# Shaping a Minibinder Against a GntR-Family Regulator

The target was a GntR-family DNA-binding transcriptional regulator from Lachnospiraceae, and the binder was an 88-residue miniprotein.

Target sequence: MIEFPTEIVEMYKELKPAHKRVYRIIRDSIFLGKIKSNEKFTEEAISTALGCSRTPVRSALLKLQSEGLLRHMTKTNIGYQEYSNKDKNDLLELDIFLEGKAVELVAAKGLKEEEFNMLNEVNQMLFDHQTLEESVISEYDVRDLHMQFHLLIAKYSGNKFLYKEIVSLRTMMRSFTSLKARDNDHRNNFKSVIAPLHQELLTAIKEGDSEKASIIMRYEISKAKDVYLSV

Starting design: MSKKEQIVELLKELRQLVKELDKKDTPETRKKINEVIDKLGEVIDDVDSIDLENMAFLLKMFFKEGRPPKAFALLIEETFKVLDEEDN

The starting design sat on the target mainly through helices 3 and 4. On helix 3, F57 lay against target D141, D144, L145 and Q148, while M61, F62 and E65 reached the area around target D141 and M125. On helix 4, L74, L75 and E78 gathered around target M118. Salt bridges included those from binder D51 and E85 to target K155.

All structures and binding changes here were computed, and none was checked by measurement. Each trial mutated the working design, meaning the best one up to that point.

## Trial 1: L58H+M61N+E65Y

Binding after L58H+M61N+E65Y was predicted to be far worse than that of the starting design. These helix 3 positions had touched target Q148, D141 and M125, respectively, but the variant could not be placed reliably. Losing two hydrophobic side chains may have mattered, though no single mutation could be blamed.

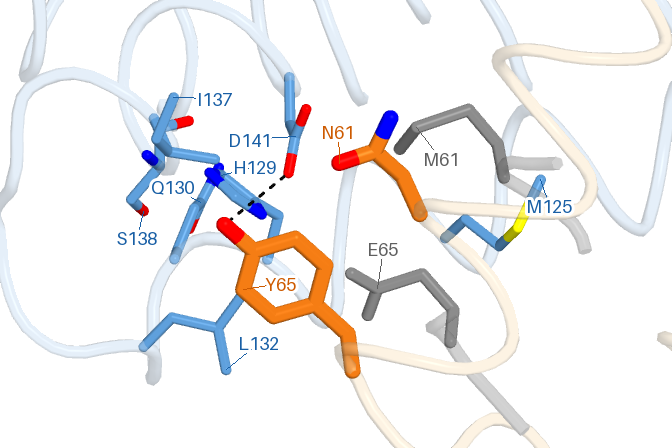
E65Y and M61N near target M125, I137 and D141, with old side chains gray, new ones orange and target residues blue. These views use one predicted model apiece and draw its polar contacts as dashes; only those that persist from model to model count as bonds in the text.

## Trial 2: I76V

The I76V variant was predicted to engage the target about as strongly as the working design. Neither side chain made lasting target contact from this helix 4 position, which probably explains why a methyl group could be spared.

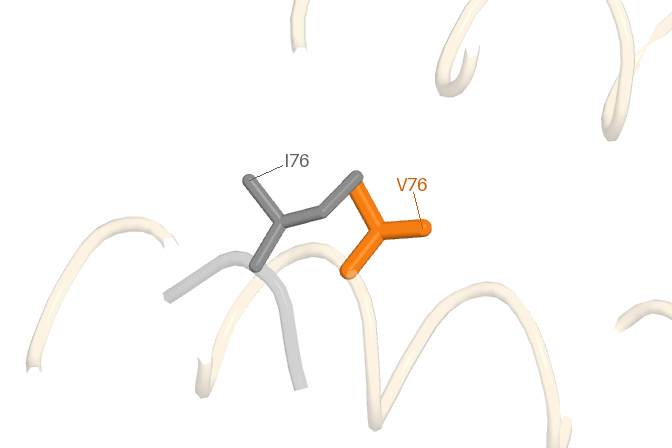
I76V, with no target residue near enough to draw.

## Trial 3: L75I+E78Q+D84E

L75I+E78Q+D84E produced tighter predicted binding and became the working design. On helix 4, I75 kept leucine's contact with target M118. Q78 gave up a hydrogen bond to target Y156 but rested against E114 as well as M118. Position 84 stayed clear of the target. A neutral amide may suit the neighborhood of acidic E114 better than a carboxylate, but the mutations' contributions were not separated.

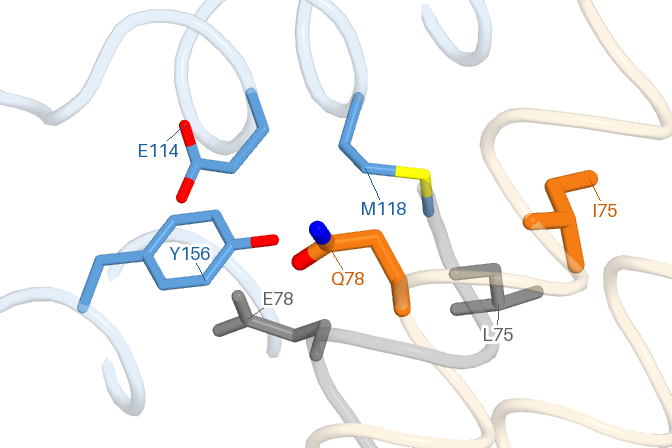
E78Q and L75I with target E114, M118 and Y156.

## Trial 4: A71D

In the models, A71D severely hindered binding. The small helix 4 alanine had fitted against target E121. Aspartate put a negative charge beside that glutamate, so repulsion was the likely cause.

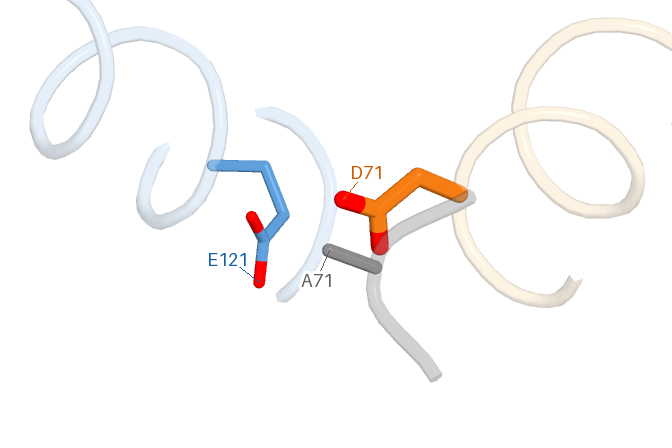
A71D beside target E121.

## Trial 5: V47P

V47P was predicted to weaken binding. The loop valine had only grazed target K20, and proline made no lasting contact. Binder G41 and I44 gained backbone hydrogen bonds to K20, but binder D45 lost a salt bridge to target R24. Proline's restricted backbone may have repositioned the neighboring end of helix 2.

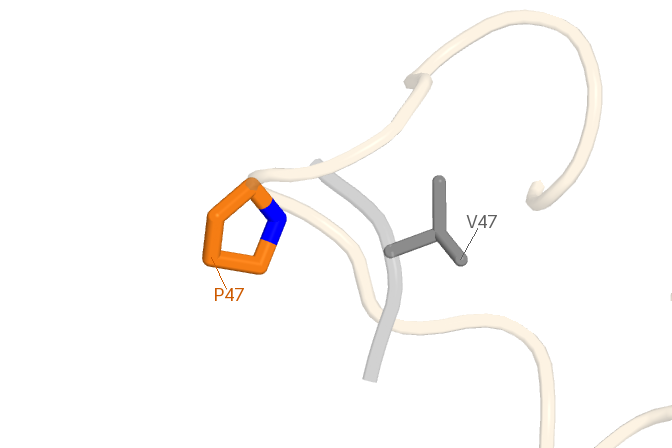
V47P, with the old binder superimposed on the new pose and no target residue near enough to draw.

## Trial 6: D45E

Predicted affinity with D45E was essentially unaltered. On helix 2, aspartate had touched target L15 and formed a salt bridge with R24, whereas the longer glutamate merely brushed H19. The contacts did not explain why this loss cost so little.

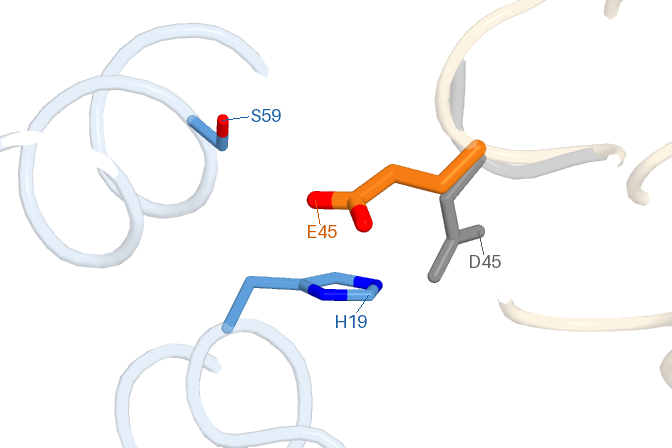
D45E with target H19 and S59, the old binder superimposed on the new pose.

## Trial 7: D46E

Predicted binding after D46E was better than that of the working design, and the mutation was kept. This helix 2 aspartate had only skimmed target P17 and K20. Glutamate leaned against L15 and made a backbone hydrogen bond with K20, while binder D45 gained one with target R24. The extra methylene plausibly helped seat the helix while retaining a charge suited to this basic patch.

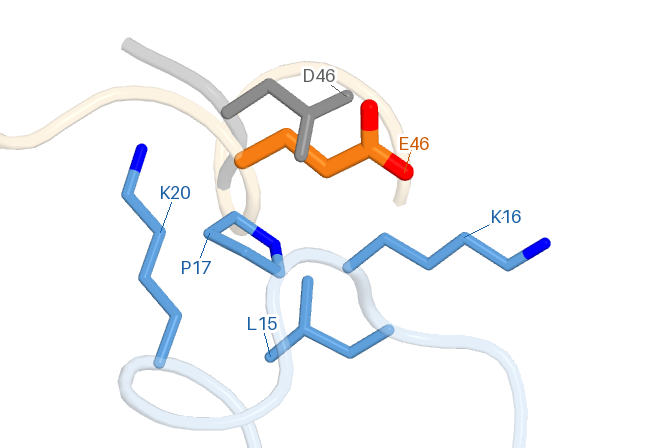
D46E with target L15, K16, P17 and K20.

## Trial 8: E65M

The E65M variant engaged the target more strongly in the models and became the working design. Glutamate on helix 3 had touched target M125 and H129. Methionine kept both and added D128, L132 and I137, and binder M61 also reached I137. A flexible, uncharged chain probably suited this largely hydrophobic patch better than a carboxylate did.

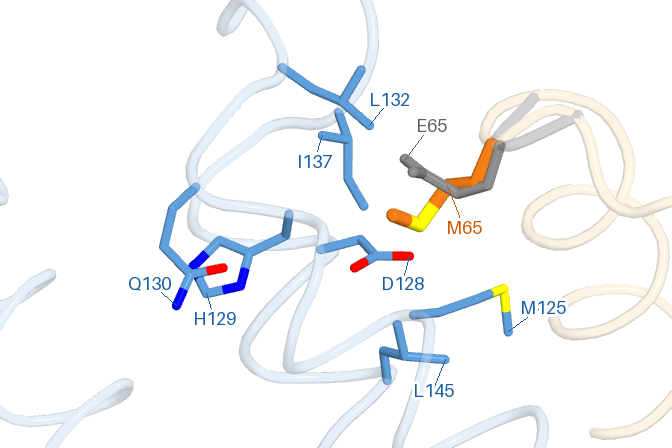
E65M among target M125, D128, H129, L132 and I137.

## Trial 9: F62E+R67T+L74K

F62E+R67T+L74K produced much weaker predicted binding, with no dependable placement on the target. F62 on helix 3 had lain against target E121 and M125, R67 in the following loop had paired with E121, and L74 on helix 4 had covered E114, N117 and M118. Charging two hydrophobic positions and removing a salt bridge could each have contributed.

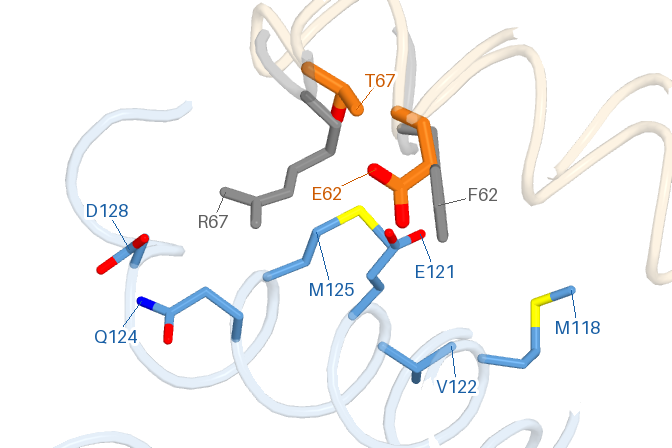
F62E and R67T near target E121, M125 and D128.

## Trial 10: M61D

M61D was computed to hinder binding greatly. From helix 3, methionine had spanned target M125, I137, D141 and L145, while aspartate retained only M125. The short, charged side chain presumably left hydrophobic surface uncovered and was a poor neighbor for acidic D141.

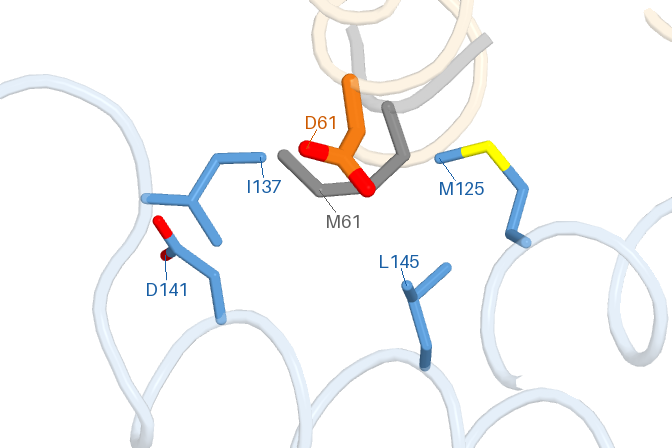
M61D with target M125, I137, D141 and L145.

## Trial 11: D45E+M65K+I75L

D45E+M65K+I75L was predicted to weaken binding sharply. E45 lost touch with target L15 and R24, and binder E46 lost its hold on L15 and K20. K65 kept only target M125 from methionine's broad patch, while L75 still met M118. Because D45E had been neutral in an earlier design and I75L preserved its contact, the lysine was a reasonable but unproven suspect.

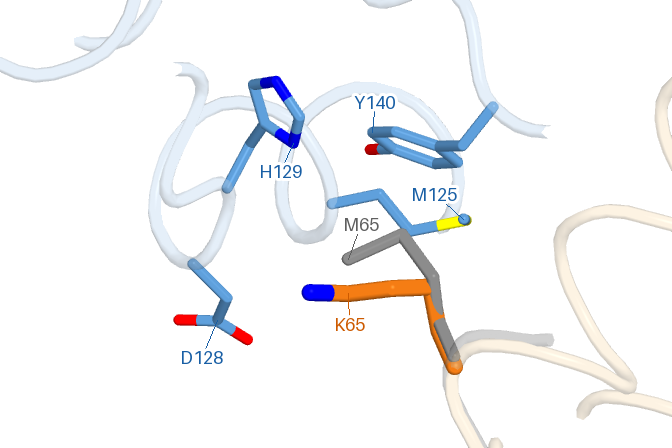
M65K with target M125, D128, H129 and Y140, the old binder superimposed on the new pose.

## Trial 12: M61E

Predicted affinity with M61E was badly compromised. Glutamate kept target L145 and formed a salt bridge with R143, but lost M125, I137 and D141. Binder contacts around target K20 also rearranged. Together with M61D, this suggested that an acid could not replace methionine's hydrophobic coverage, even with greater length and a charged partner.

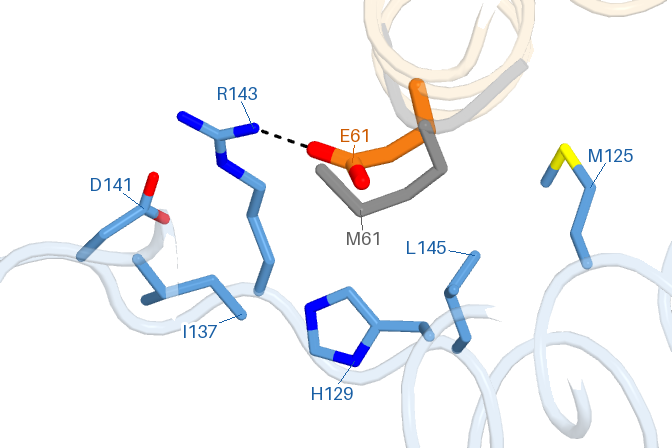
M61E with target M125, I137, D141, R143 and L145.

## Trial 13: D51N

Modelled binding after D51N was on par with that of the working design, which kept its aspartate. On helix 3, asparagine preserved the hydrogen bond to target Y163 but lost the salt bridge to K155. The negative charge therefore seemed dispensable here.

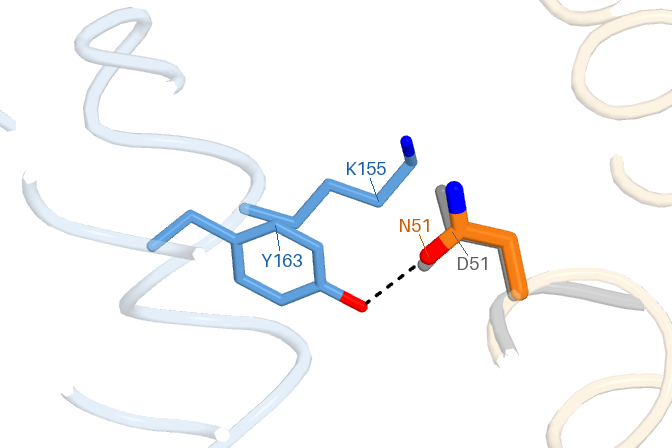
D51N with target K155 and Y163.

## Trial 14: F62V

The F62V variant was predicted to hold the target about as firmly as the working design, and was not adopted. Valine lost phenylalanine's contact with target E121 but kept M125, and binder M55 gained contact with target M118. A smaller hydrophobic side chain apparently sufficed at this helix 3 position.

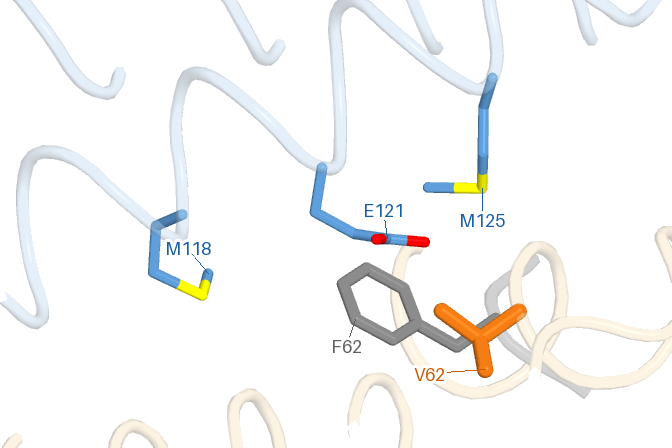
F62V with target M118, E121 and M125.

## Trial 15: I44L+L58Y+M61E

I44L+L58Y+M61E produced far weaker predicted binding. On helix 2, position 44 lost its faint contact with target R24. On helix 3, leucine 58 had touched only target Q148, whereas tyrosine hydrogen-bonded to it and also reached M118 and V122. E61 again exchanged methionine's contacts for a salt bridge with target R143. M61E alone had caused a large predicted loss, so the value of the tyrosine remained unknown.

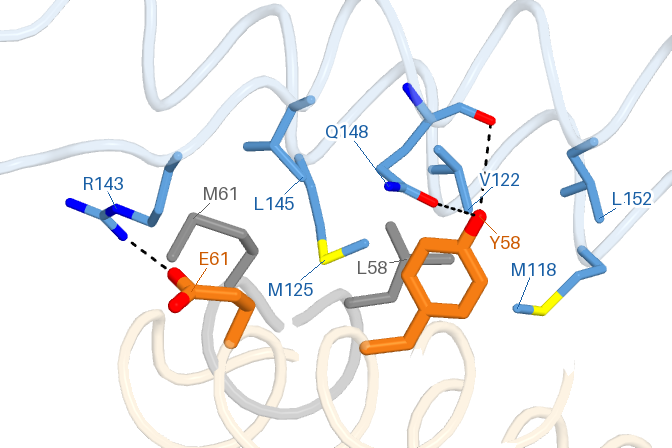
L58Y and M61E with target M118, V122, R143, L145 and Q148.

## What this target wants from a binder

The best design carried D46E+E65M+L75I+E78Q+D84E. It was predicted to bind far better than the starting design, with a confidently modelled interface.

Final design: MSKKEQIVELLKELRQLVKELDKKDTPETRKKINEVIDKLGEVIDEVDSIDLENMAFLLKMFFKMGRPPKAFALIIEQTFKVLEEEDN

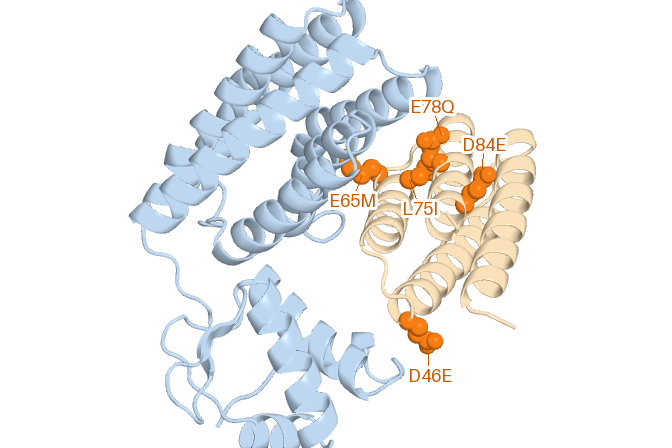
The final complex, with the target pale blue, the binder pale orange and the side chains that differ from the start as orange spheres.

The predictions favored a hydrophobic center on helix 3, with methionines at binder positions 61 and 65 covering the patch around target M125 and I137. Position 62 accepted either phenylalanine or valine. Binder F57 and N54 stayed against target Q148 in the final design but were never varied.

On helix 4, the favored arrangement placed L74, I75 and Q78 around target M118, though their individual worth was unresolved, with alanine at 71 facing target E121. On helix 2, glutamate was preferred to aspartate at 46, beside target L15 and K20. Position 45 tolerated either acid when changed alone, and 51 tolerated a neutral amide.

The predictions argued against acids at binder positions 61 and 71, proline at 47 and, less certainly, a charged side chain at 65. A new salt bridge did not appear to repay the loss of broad hydrophobic contact.